Target, the ribonuclease P protein component from Synechococcus sp.: MVLPASMRLRGHRCFSRLHRSQRRHHGKWMVLRQIKRDRTLLRSELRSQHDTTCRCALVISNKVSKRAVRRNRLRRLLHNHLRQRLEQRTDLAGTWLLFSLRPDAAEAEPAQLLEECDSLLKIAGLER

Starting antibody Fv, numbered sequentially along each chain: VH: QITLKESGPTLVKPTQTLTLTCTVSGFSKTSRSVHWIRQPPGKALEWLGVIWSDGDTRYNAAFMSRLTITKDNSKNQVVLTMNNMDPVDTATYYCARLGNDILYFGYWGQGTLVTVSS VL: DIQMTQSPSSLSASVGDRVTITCKASQDVREWLAWYQQKPGKAPKLLIYDADSRYTGVPDRFSGSGYGTDFTFTISSLQPEDIATYFCQQVDPLPRTFGQGTKLEIK

Predicted structure:
């Protein structure tokens, strides 16, 4: 399961810029990075696209788990949660988010991952 | 080979503090969580709590007022401390680790029976 | 806390029989359910994880199924070495909770 197309962040340049962001929020199992949208990083045909909410990406490396099935379960868990929390947040249009899982995330209880995700959103000033 | 072994007293008097040590080998506890579970004679297992690789803990609310889990990375040990023991706390105590890439206990110590009586 | 209720509490069956044990969760636990085997005086052994996946080294005769609140564990052809207590465990939400167990004996 994936985020709706309207919520997906794509492009290597966008990810590179997010990795350099000074707005980093560290949790036990994940790191949240954020920036304001930079349309110059998009391909020219995408620069006028309308955003109804924020756009998100989720990074789950092999260091979290070497099993693709496990990584995909974590991705579905977090994507569903982010959709539920953010899909209706029109006040977040123009925000780009990157969630990167730390290796310890593989041992976290599902509810704890979701609780941390919410805590990071709050710390980042993105929770109502 | 991954092993866990519980050690500590087998007899404790009511009101005393229980201290059990889980000695681990075959994996780095700096990268794996360790859980404590107990089983009263003839009864279901009870999850007590967990300590993660960074030292953070979570406890079962039923025990959290009396329970502390700590670790000593230099000695490959995880320590359970339970205050104010009572005869109802008589149980076999296990330390355990999750199986690789699953959220279920694939590795268990042999357990140690702790009897609480006068 | 989520209560895990097993049925039956005990059963007796013959070698070669199909054995079925059920576990009911008091709340939705999705697929986040395991089955363990425990022989007297020994630590539990994990058999099934994520409701239906066999753990490493577990024979094919052991299987699991279910989703949500109702789960089934099956031994397709009972063997003499399968004498044990079997119990389920849920993972989420905390605290992790275990079923009371089903004692299996051979006739």
């Amino acid at each position: 399961m994936v985020l709706p197309a309207s919520m997906r962040l794509r492009g290597h340049r966008c990810f590179s810029r997010l990795h350099r962001s000074q707005r980093r929020h560290h949790g036990k199992w994940m790191v949240l990075r954020q920036i304001k949208r930079d349309r110059t990083l998009l391909r020219s045909e995408l620069r006028s696209q309308h955003d109804t909410t924020c756009r998100c990406a989720l990074v789950i490396s092999n260091k979290v788990s070497k099993r693709a099935v496990r990584r995909n379960r974590l991705r579905r868990l977090l994507h569903n949660h982010l959709r539920q929390r953010l899909e209706q947040r029109t006040d977040l249009a123009g925000t780009w988010l990157l969630f990167s899982l730390r290796p310890d995330a593989a041992e976290a209880e599902p509810a704890q991952l979701l609780e941390e995700c919410d805590s990071l959103l709050k710390i980042a000033g993105l929770e109502r | 080979q991954i092993t866990l072994k519980e050690s500590g007293p087998t007899l404790v008097k009511p009101t005393q503090t229980l201290t059990l040590t889980c000695t681990v080998s075959g994996f780095s506890k700096t990268s794996r969580s360790v859980h404590w579970i107990r089983q009263p004679p003839g009864k279901a297992l009870e999850w007590l709590g967990v300590i993660w690789s960074d030292g953070d803990t979570r406890y079962n609310a039923a025990f959290m007022s009396r329970l502390t889990i700590t670790k000593d990375n230099s000695k490959n040990q995880v320590v359970l401390t339970m205050n104010n023991m009572d005869p109802v706390d008589t149980a076999t105590y296990y330390c355990a680790r999750l199986g690789n890439d699953i959220l279920y206990f694939g590795y268990w110590g042999q357990g140690t029976l702790v009897t609480v009586s006068s | 806390d989520i209560q895990m209720t097993q049925s039956p509490s005990s059963l007796s069956a013959s070698v070669g029989d199909r054995v079925t044990i059920t576990c009911k969760a008091s709340q939705d636990v999705r697929e986040w359910l395991a089955w363990y085997q425990q022989k007297p005086g020994k630590a539990p052994k994990l058999l099934i994880y994520d409701a239906d996946s066999r753990y490493t080294g577990v024979p094919d005769r052991f299987s699991g199924s279910g989703y949500g609140t109702d789960f089934t564990f099956t031994i397709s052809s009972l063997q003499p070495e399968d004498i044990a207590t079997y119990f389920c465990q849920q993972v989420d939400p905390l605290p992790r909770t275990f079923g009371q167990g089903t004692k299996l004996e051979i006739k």

All structures and effects on binding are computational predictions, based on how a model judges the interface, and none is measured.

## Step 1: VH R32Y/S33A

With VH R32Y/S33A, binding is expected to fall far below that of the starting design, which remains the template (the best design so far). In the template, VH R32 forms a salt bridge with target E107, and VH S33 hydrogen-bonds to the same glutamate. The substitutions remove a charge and a hydroxyl, but the variant cannot be placed reliably, and neither can be blamed alone.

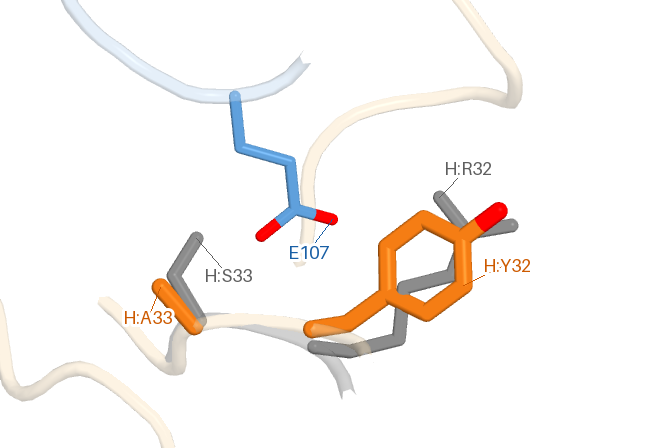
VH R32Y/S33A overlaid on the template's pose near target E107, with old side chains gray, new ones orange and the target's residues blue. Throughout, dashed lines are the polar contacts of just the one model drawn; a bond that most other predictions lack is treated as absent in the text.

## Step 2: VH R32Y/W52Y

Carrying VH R32Y/W52Y, the binder is predicted to hold the target less firmly, so the template stays. VH W52 originally lies against target K28, W29 and Q112, while VH R32 pairs with target E107. The variant's pose is too uncertain to show what either tyrosine does.

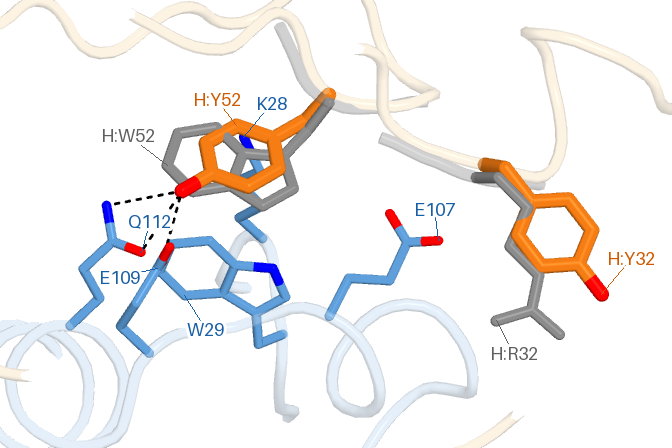
VH R32Y/W52Y with target K28, W29, E107, E109 and Q112.

## Step 3: VL Y49N

VL Y49N is a large predicted regression from the template and is dropped. This framework tyrosine only grazes target R67, and the variant has no dependable pose. So slight a contact does not explain the loss, though the ring may support neighbouring loops.

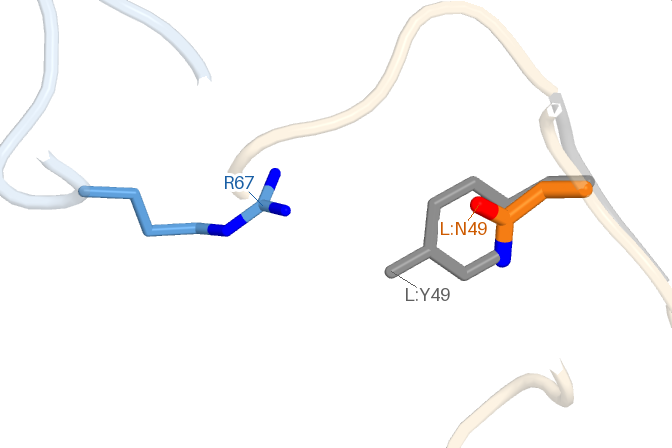
VL Y49N overlaid on the template's pose beside target R67.

## Step 4: VH W52Y

Set against the template, VH W52Y alone gives far superior computed binding and is carried forward. The CDR-H2 tyrosine keeps the tryptophan's packing against target K28 and W29 and adds hydrogen bonds to target E109 and Q112. A smaller ring tipped with a hydroxyl seems to suit this partly polar patch.

Elsewhere, VH R58 engages target Q112 and VH D101 bonds to the backbone of target K66, while some packing against target R70 and R73 is lost. The result suggests that VH R32Y is the liability in step 2.

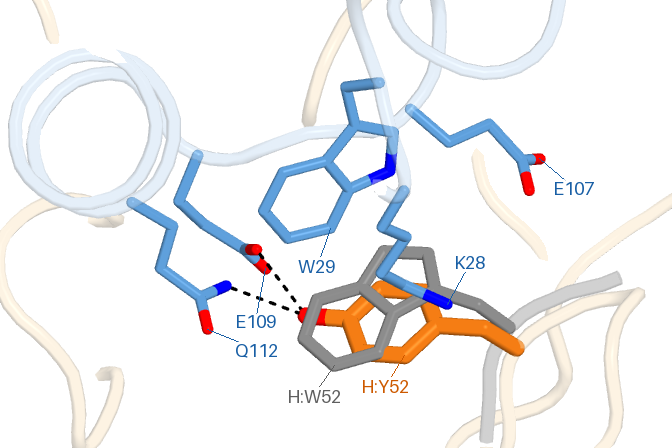
VH W52Y with target K28, W29, E107, E109 and Q112.

## Step 5: VH R32N/L98R

The VH R32N/L98R variant is modelled to bind much less tightly than the template and is set aside. Both original residues rest against target E107, with VH R32 also supplying a salt bridge. An arginine in place of the CDR-H3 leucine apparently cannot take over that role, but no trustworthy pose emerges and the two effects cannot be separated.

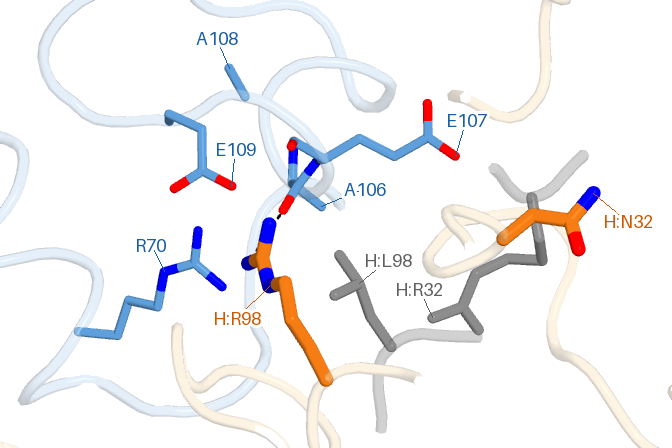
VH R32N/L98R with target R70, A106, E107, A108 and E109.

## Step 6: VH D56K

Once VH D56K is introduced, binding is expected to decrease, and the template is unchanged. The CDR-H2 aspartate packs and forms a salt bridge with target K28, whereas the lysine finds no lasting partner, plausibly because like charges repel. New contacts from VH S53 and D54 to target K28 do not appear to compensate, and VH Y52 loses its hydrogen bond to target Q112.

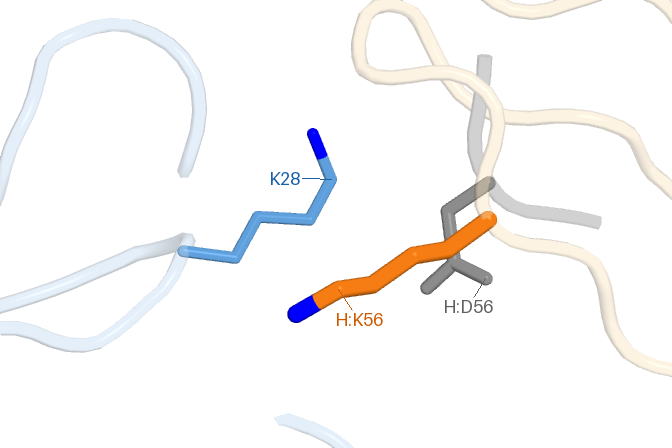
VH D56K beside target K28.

## Step 7: VH S33H/R58H

With VH S33H/R58H, the binder's predicted hold is far weaker, and neither substitution is kept. In the template, VH S33 hydrogen-bonds to target E107 and VH R58 to target Q112. Histidine may be too bulky for the first site or too short for the second, but without a reliable pose both ideas remain conjecture.

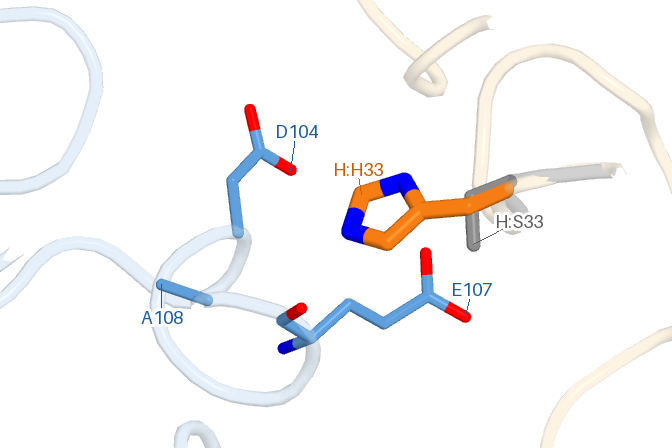
VH S33H overlaid on the template's pose near target D104, E107 and A108.

## Step 8: VH R32N

VH R32N alone registers as a regression in computed binding, so the arginine stays. The shorter, neutral asparagine in CDR-H1 only brushes target E107, giving up the packing and salt bridge. VH S33 also loses a hydrogen bond to that glutamate. VH Y52 and S53 pick up contacts with it, but apparently not enough to make up the difference.

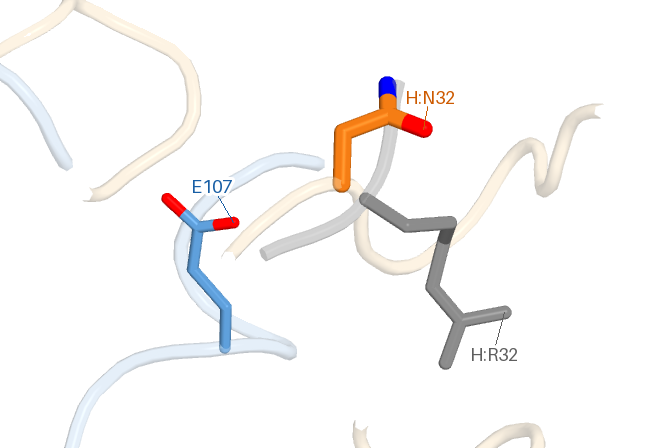
VH R32N beside target E107.

## Step 9: VH S33M

Compared with the template, VH S33M has far inferior predicted binding and is discarded. Methionine lies against target E107 but makes none of the serine's hydrogen bonds. The salt bridge from VH R32 to that glutamate disappears too, although VH S53 gains a hydrogen bond to it. A small polar side chain probably lets the glutamate sit close to CDR-H1.

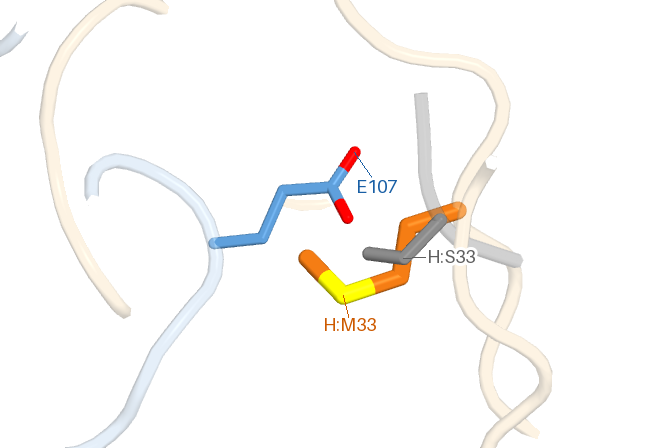
VH S33M beside target E107.

## Step 10: VH D101G

The VH D101G variant is predicted to bind much less tightly than the template and is not retained. This CDR-H3 aspartate forms salt bridges with target R67 and R70 and hydrogen-bonds to target S65 and the backbone of K66 and R67. Glycine leaves only a glancing contact with target R70. Losing a carboxylate so well matched to this basic stretch is the likely cause, and added loop flexibility may contribute.

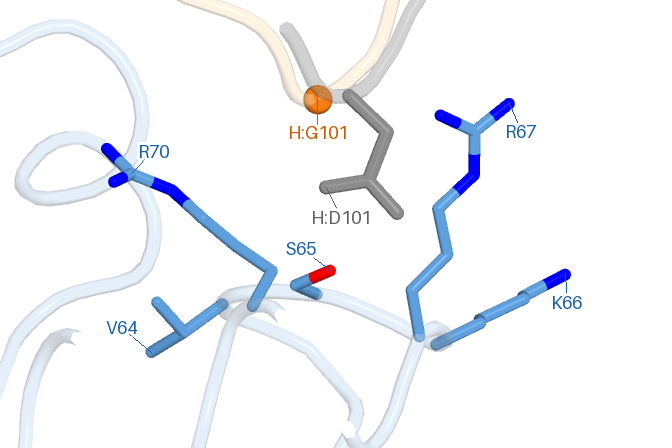
VH D101G with target V64, S65, K66, R67 and R70.

## Step 11: VL D92F

With VL D92F in place, binding is expected to increase, and the variant becomes the template. Like the aspartate, the CDR-L3 phenylalanine packs against target P110, and it bonds to the backbone of target A111 through its own backbone. A hydrophobic ring plausibly suits these nonpolar residues better than a charge does.

The gain may also be indirect. VL E31 acquires a salt bridge with target R76, and VL W32 and D50 settle against target R73, although VL W32 loses its packing with target L77.

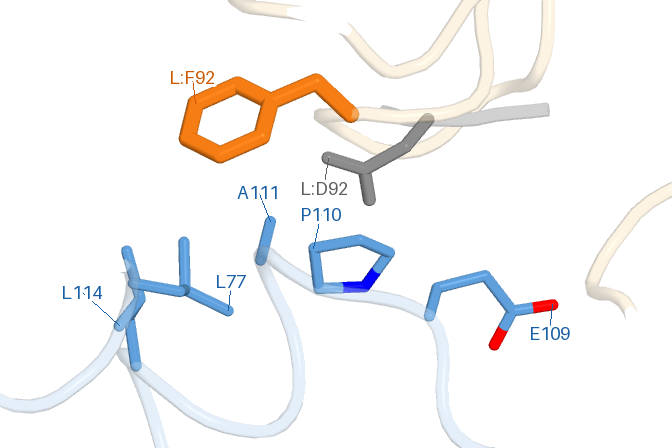
VL D92F with target L77, E109, P110, A111 and L114.

## Step 12: VH Y104A/VL P93A

Given VH Y104A/VL P93A, the binder is modelled to hold the target more firmly, and both substitutions enter the template. VH position 104 has no stable target contact before or after. VL P93 skims target A111, and its replacement skims both A111 and E109. VL W32 regains its packing with target L77. The direct contacts explain little, and neither alanine can be credited alone.

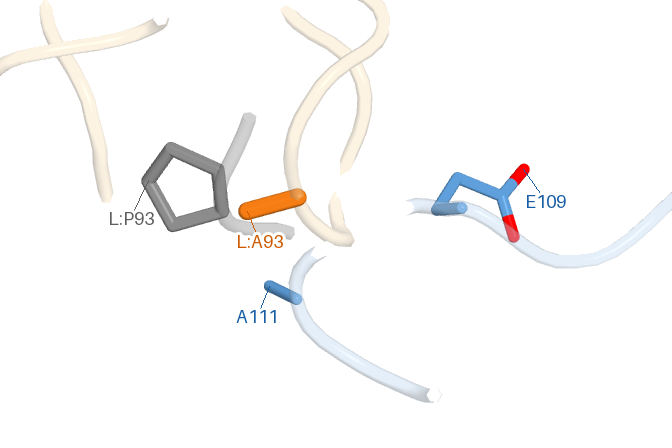
VL P93A with target E109 and A111.

## Step 13: VL E31S

VL E31S amounts to no clear change in predicted binding, so the template stands. The CDR-L1 glutamate forms salt bridges with target R73 and R76, whereas serine hydrogen-bonds to R73 only. These bridges may bring little net benefit, as is common for charge pairs that compete with water.

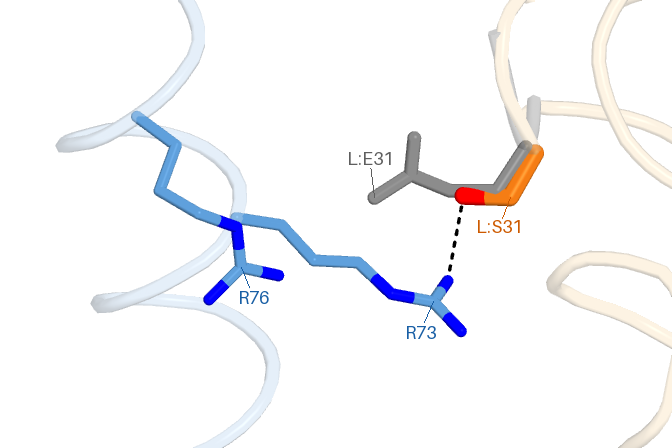
VL E31S with target R73 and R76.

## Step 14: VH R32Y/VL V91T

Set beside the template, VH R32Y/VL V91T is about equal in computed binding and is not adopted. The tyrosine gives up the salt bridge and only grazes target E107, while VL position 91 lightly touches target E109 and P110 with either side chain. The contacts do not explain why replacing the arginine is tolerated here. The substitutions adopted since step 8 may make it less necessary, or VL V91T may offset its loss.

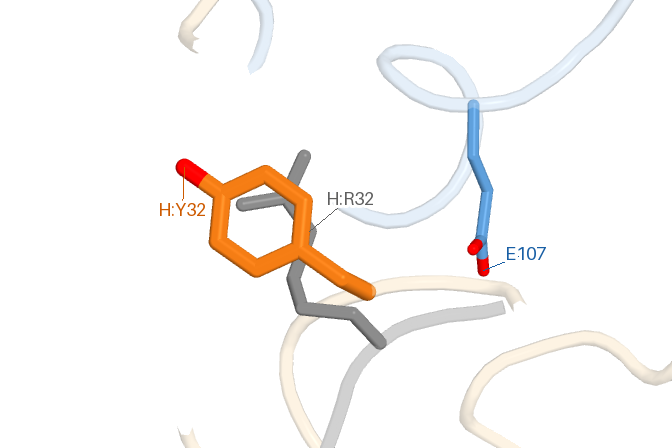
VH R32Y beside target E107.

## The final design and what the target favors

The best design is the template from step 12, which carries VH W52Y/Y104A and VL D92F/P93A. It is predicted to bind far better than the start, with a confidently modelled interface.

Final sequence: VH: QITLKESGPTLVKPTQTLTLTCTVSGFSKTSRSVHWIRQPPGKALEWLGVIYSDGDTRYNAAFMSRLTITKDNSKNQVVLTMNNMDPVDTATYYCARLGNDILAFGYWGQGTLVTVSS VL: DIQMTQSPSSLSASVGDRVTITCKASQDVREWLAWYQQKPGKAPKLLIYDADSRYTGVPDRFSGSGYGTDFTFTISSLQPEDIATYFCQQVFALPRTFGQGTKLEIK

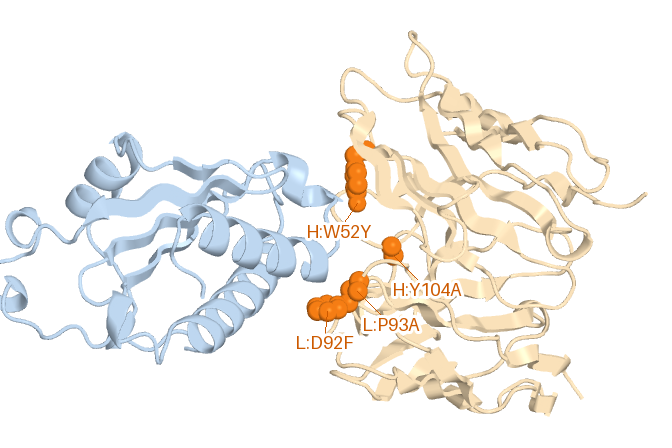
The whole final complex, with the target pale blue, the binder pale orange and the side chains that differ from the start as orange spheres.

The predictions favor acidic side chains at VH 101, facing target R67 and R70, and at VH 56, facing target K28. Target E107 is best served by a small hydrogen-bonding residue at VH 33. Arginine is the safest choice at VH 32, though its importance seems to depend on the rest of the design. Tyrosine at VH 52 combines packing with hydrogen bonds, and phenylalanine at VL 92 suits target P110 and A111. Alanines at VH 104 and VL 93 are favored as a pair, while the charge at VL 31 appears dispensable.

The predictions argue against reversing the charge at VH 56, removing the side chain at VH 101, adding bulk at VH 33, or exchanging VL Y49 for asparagine, however little that tyrosine touches the target.